User: The target is an NYN domain-containing protein from a Gammaproteobacteria bacterium.

Target sequence: MPGLLSWRSTVVREYRPAGAEVALLIDFPWLVRGVESGVDCEGLFRFAGERGKVVAANAYADWDADDLSGHRAALRGLGVEAVQVPGRSDPKREVCMRMAIDAVDLMWTAPQVGVYVVVAADGRLFPALNALRRGGRKVVGMWPAGRWS

Starting minibinder: EIIEFDIDLSTLSGGNYNIMELDPDLPVSVTYSSRGGRGRIIIFPDPDALLDEDPEPEALEIFDLPEEAAEEDEVELEVTLDDGREVRVHIRRG

The predicted pose of the binder on its target:
Amino acid sequence: MPGLLSWRSTVVREYRPAGAEVALLIDFPWLVRGVESGVDCEGLFRFAGERGKVVAANAYADWDADDLSGHRAALRGLGVEAVQVPGRSDPKREVCMRMAIDAVDLMWTAPQVGVYVVVAADGRLFPALNALRRGGRKVVGMWPAGRWS
Amino acid sequence: EIIEFDIDLSTLSGGNYNIMELDPDLPVSVTYSSRGGRGRIIIFPDPDALLDEDPEPEALEIFDLPEEAAEEDEVELEVTLDDGREVRVHIRRG
């Protein structure tokens, strides 16, 4: 019988594996433009850090855009690289494609990374996320609510 | 056998997020959505079928958290999928 079997409120300290290396990849324009309560890059970095040591942290955007350029200083302070993506006719696709290529490339250039935290809402990334999973990496996808209503 | 997931968004401030976990060692994928304050669990029984478009309705199963759970920071749910597999999801949100 499908459905909810049970639920309970609990105060349980969950064990968290130590020693994993983490990559944090951020579709920055979508995060900024899709989050009503404001951007919390520090919280995202901490979220990734709870899964292991963050050894790669990239935010992808056309940083010449007026609404995005002002965030570079905060990202630099966190150690998040501001990766320039060309401002071509379809900048959302350019960000998505660069993120997908970088994610798969990291499997080869940083094979010790076992966890990928990917902040994006573009479903065009799912084939890359599944490639990471099939390559033995854990993927944590994170995006603003409103999908799958 | 119960398939177990741990989802921790306690370090995030503000906003409603969807958190999807793709684990190479688990046969399903779980997404927690904080929509509406109560939250819901969306389970993909076949994570390899995820594509760049929204999945067909039969490709996922949705379980709303009860209203009584809305104020709880830490919740554990157990659900049964259409194919009989049991999933336990631990959620920390606050």

Reply: All structures and outcomes here are computed, and no experiment has confirmed them.

User: Briefly: binder threonine 11 to phenylalanine with glutamate 78 to aspartate, and predicted binding?

Reply: The pair impairs it severely. Thr11 touches target Arg46 and Glu50, whereas Phe11 lies among Val39, Gly43, Leu44, Phe47 and Met142. Binder Leu12 and Ile19 lose target Phe47, and position 78 loses its backbone hydrogen bonds to target Leu5 and Ser6. Either disruption could matter.

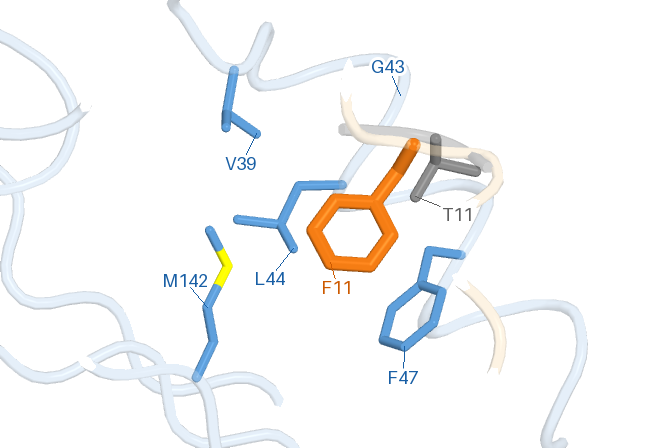
Threonine 11 to phenylalanine near target Phe47 and Met142, with the old binder overlaid on the new pose, old side chain gray, new orange and target residues blue. Each close-up shows one of several predicted models, with close polar atoms joined by dashes; a bond that most other predictions lack is treated as absent in the text.

User: Is aspartate 6 to isoleucine with proline 24 to threonine an upgrade?

Reply: No, it's a large predicted downgrade, with no reliable placement of the binder. Asp6 has no steady target contact, while Pro24 nestles against target Arg133, Gly136, Arg137 and Lys138. Losing that rigid ring may be responsible, though neither change is isolated.

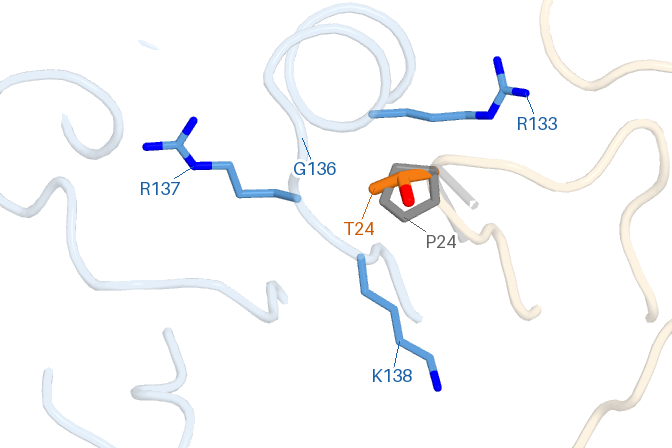
Proline 24 to threonine, with target Arg133, Gly136, Arg137 and Lys138.

User: Should leucine 12 to arginine with asparagine 18 to valine go into affinity maturation?

Reply: No; the pair seems to undermine predicted binding badly. Val18 keeps the backbone bond to target Trp143, but Arg12 abandons leucine's contacts with target Leu44, Phe47 and Met142. A charge probably suits that greasy patch poorly.

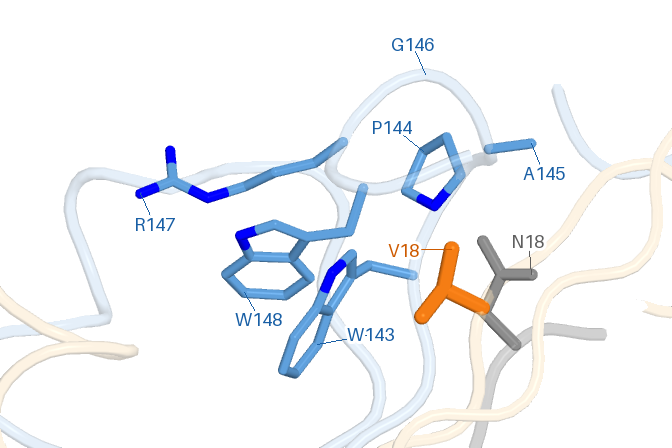
Asparagine 18 to valine beside target Trp143 through Trp148.

User: Does binding survive leucine 60 to tyrosine with aspartate 82 to serine intact?

Reply: Yes, and it is predicted to improve, so this variant becomes the incumbent. Leu60 has no steady partner, while Tyr60 reaches target Trp148. Ser82 gives up aspartate's contact with target Pro2. The new aromatic contact is a plausible cause, but the changes share the credit.

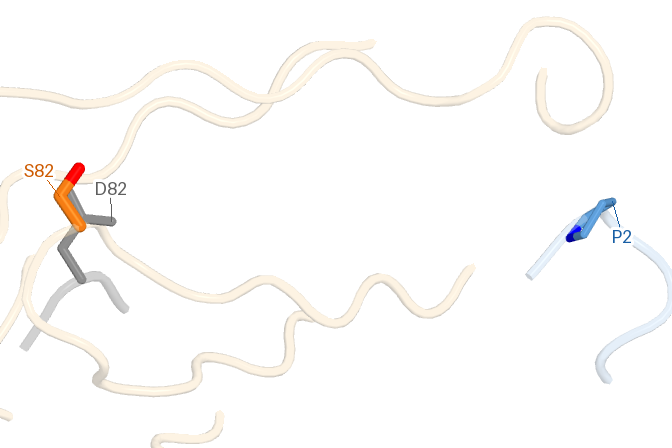
Aspartate 82 to serine near target Pro2.

User: Briefly: glutamate 21 to glutamine with glutamate 76 to asparagine, and binding?

Reply: No appreciable predicted effect, so the incumbent stays. Gln21 loses the salt bridge to target Lys138. Glu76 only grazes target Trp7 in the incumbent, whereas Asn76 pairs backbones with target Arg8 and touches Val11. Loss and gain may offset each other.

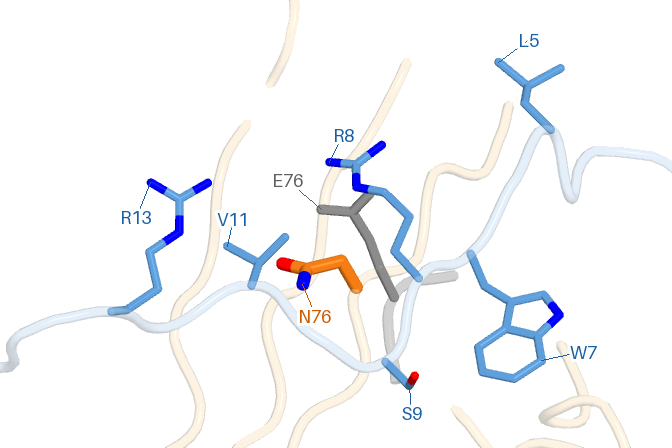
Glutamate 76 to asparagine near target Trp7, Arg8 and Val11.

User: Is proline 47 to methionine with leucine 51 to methionine an upgrade over the incumbent?

Reply: No, it's predicted to be a sideways move. Met47 retains contact with target Arg133 but drops a backbone bond to Asn130. Met51 settles against target Pro127 and Asn130, which leucine only brushes, while binder Asp48 loses its salt bridge to target Arg133.

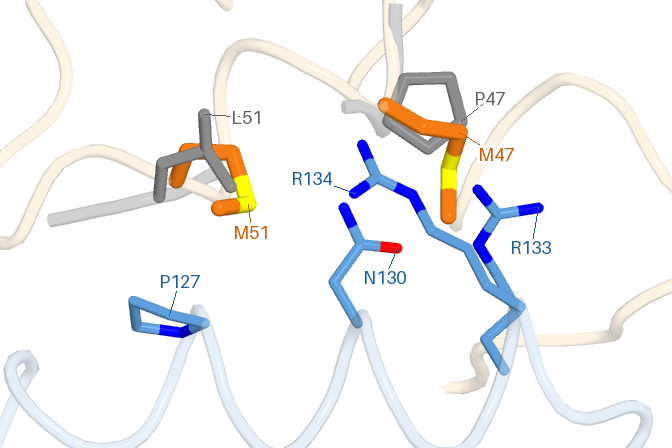
Methionines replacing Pro47 and Leu51, with target Pro127, Asn130, Arg133 and Arg134.

User: Should asparagine 18 to histidine with glutamate 53 to leucine go into affinity maturation?

Reply: Optional; predicted binding seems unaffected, and the incumbent stands. His18 keeps its backbone bond to target Trp143 and adds contacts with Ala145, Gly146 and Trp148. Leu53 escapes the like charge of target Asp122 and reaches Phe126 and Trp143, but loses a backbone bond to Arg147. The extra contacts bring no evident benefit.

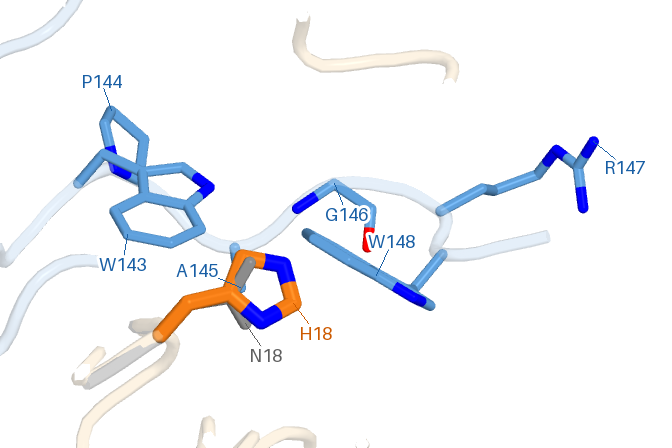
Asparagine 18 to histidine beside target Trp143 through Trp148.

User: Does binding survive leucine 50 to alanine with tyrosine 60 to histidine intact?

Reply: Yes, essentially intact in the prediction, though neither change is kept. The smaller Ala50 largely withdraws from target Phe126 and Trp148, but binder Leu51 picks up Phe126, perhaps compensating. His60 still meets target Trp148, suggesting that another ring can serve there.

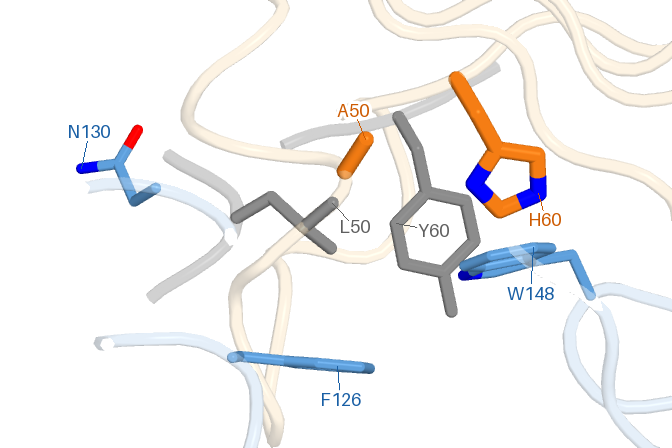
Leucine 50 to alanine and tyrosine 60 to histidine, with target Phe126, Asn130 and Trp148.

User: Briefly: tyrosine 17 to isoleucine with glutamate 78 to aspartate, and binding?

Reply: The pair is predicted to improve it, making this the new incumbent. Ile17 keeps target Met142 and trades Val39 for Trp30; a branched hydrophobe may fit this strand position well. Glu78 has no steady contact in the previous incumbent, whereas Asp78 pairs backbones with target Ser6 and forms a salt bridge with Arg8. Asp78 also appears in the poor first variant, so any benefit may depend on context.

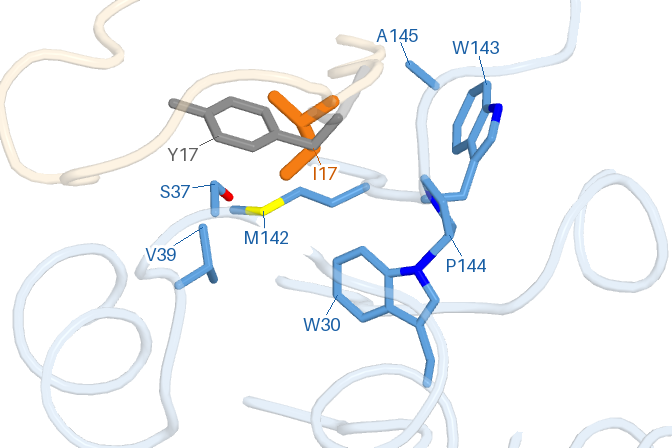
Tyrosine 17 to isoleucine near target Trp30, Val39 and Met142.

User: Is threonine 11 to phenylalanine with leucine 22 to tyrosine an upgrade?

Reply: No, it's a predicted sideways move. Phe11 leaves target Glu50 for the hydrophobic patch, and binder Leu12 again loses target Phe47, so the neighbors may compete. Tyr22 keeps target Arg133 and the backbone bond to Val139, but loses side-chain contact with Leu129 and Val139.

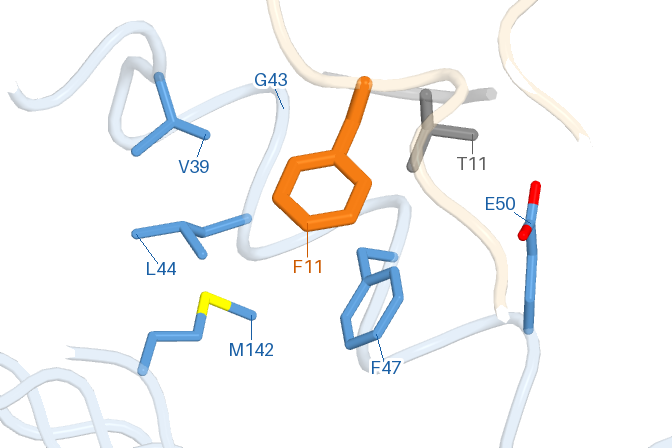
Threonine 11 to phenylalanine among target Val39, Phe47, Glu50 and Met142.

User: Should threonine 11 to phenylalanine with asparagine 18 to serine go into affinity maturation?

Reply: Optional; predicted binding seems unchanged, so the incumbent remains. Phe11 again takes target Phe47 from binder Leu12. Ser18 holds target Trp143 but loses asparagine's hydrogen bond to the Arg147 backbone. Phe11 thus looks tolerable here, and the contacts don't settle why the first variant fares so differently.

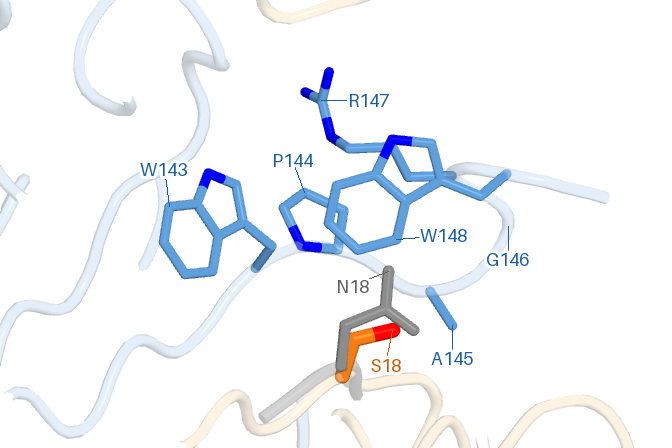
Asparagine 18 to serine beside target Trp143 through Trp148.

User: Does binding survive methionine 20 to phenylalanine with leucine 22 to tyrosine intact?

Reply: No, it is predicted to weaken sharply. Both keep their backbone pairing, but Phe20 loses target Phe126 while reaching Trp148, and Tyr22 again loses Leu129. Since Tyr22 is tolerated alongside Phe11, the trouble may be the rigid ring at 20, or two bulky rings together.

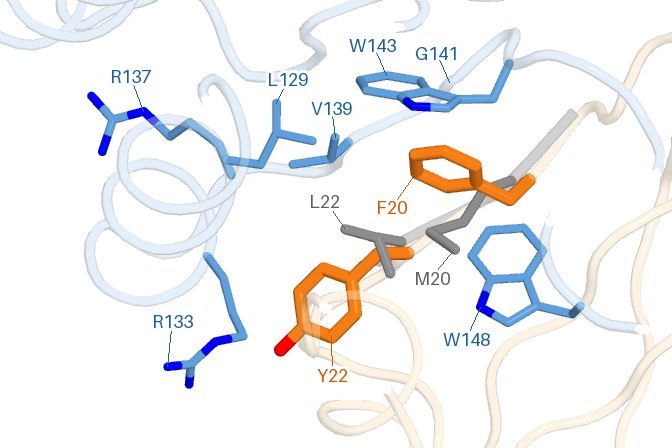
Methionine 20 to phenylalanine and leucine 22 to tyrosine, with target Leu129, Val139, Trp143 and Trp148.

User: Briefly: arginine 40 to leucine with valine 79 to threonine, and binding?

Reply: The pair greatly impairs predicted binding, and the pose shifts. Leucine cannot make arginine's hydrogen bond to the backbone of target Trp148, and binder Ile42 and Phe44 lose that tryptophan too. Thr79 loses valine's faint contact with target Leu4 and Leu5. Arg40 may help hold the target's tail in place.

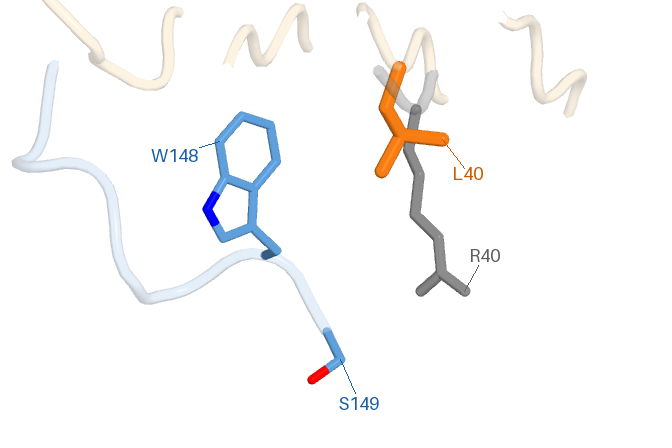
Arginine 40 to leucine near target Trp148 and Ser149.

User: Is proline 66 to leucine with valine 75 to tryptophan an upgrade?

Reply: No, it's a steep predicted downgrade. Pro66 and Val75 both rest against target Trp7; Leu66 loses it and Trp75 only skims it. Larger side chains probably spoil the cradle around that ring.

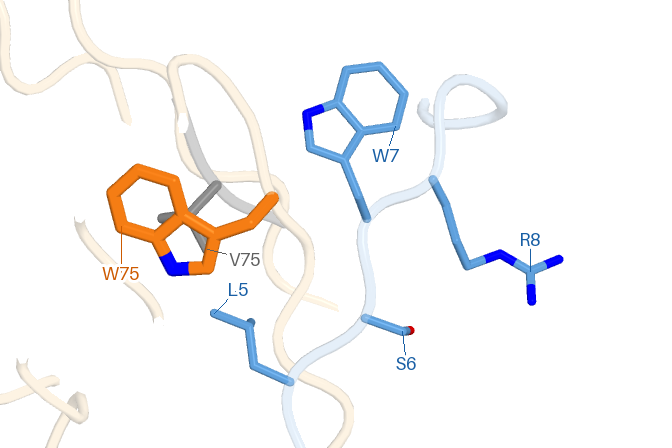
Valine 75 to tryptophan beside target Leu5 through Arg8.

User: Should asparagine 16 to methionine with aspartate 64 to methionine go into affinity maturation?

Reply: No; the pair seems to undermine predicted binding. Both original residues make only glancing contacts. Met16 gains a backbone bond to target Ala145 and Met64 has no steady partner, while binder Asn18, Arg35 and Asp48 each lose an interaction. The contacts offer no clear cause.

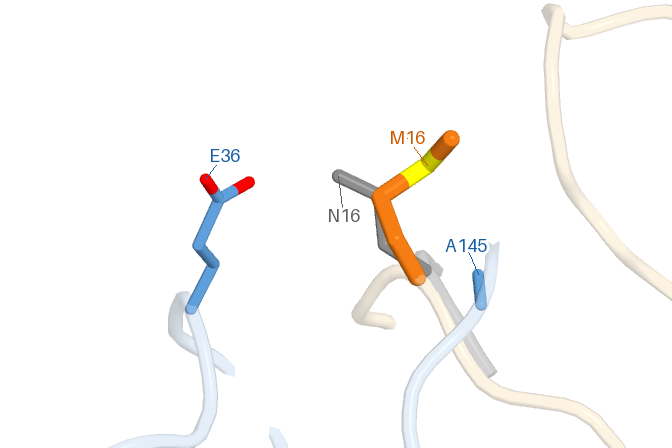
Asparagine 16 to methionine near target Glu36 and Ala145.

User: Which design is best overall, and what does this target want?

Reply: The best carries Ile17, Tyr60, Asp78 and Ser82, and is predicted to bind better than the start, with a confidently modelled interface: EIIEFDIDLSTLSGGNINIMELDPDLPVSVTYSSRGGRGRIIIFPDPDALLDEDPEPEAYEIFDLPEEAAEEDEVELDVTLSDGREVRVHIRRG

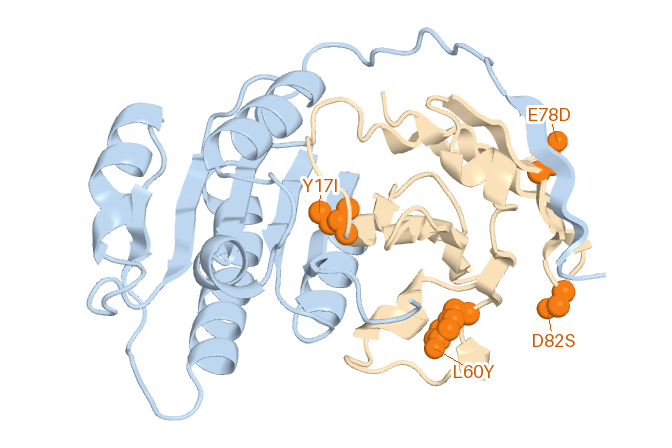
The final complex, target pale blue and binder pale orange, with side chains that differ from the start as orange spheres.

The predictions favor keeping two stretches of backbone pairing: binder residues 18, 20 and 22 with target Trp143, Gly141 and Val139, and binder residues 74 to 80 with the target's N-terminal segment. They favor aliphatic Leu12 and Ile17 against target Met142, flexible Met20 against Phe126 and Trp143, and Pro24 beside Arg133. Target Trp148 appears to want a ring at binder position 60, hydrophobic Ile42 and Phe44, and a hydrogen bond from Arg40. Target Trp7 suits compact binder Pro66 and Val75, while acidic Asp48 and Asp78 complement target arginines. Position 18 seems more forgiving.

Since every change comes paired, the warnings are inferences: the predictions disfavor a charge at 12, aromatic rings at both 20 and 22, extra bulk around target Trp7, and giving up binder Pro24 or Arg40.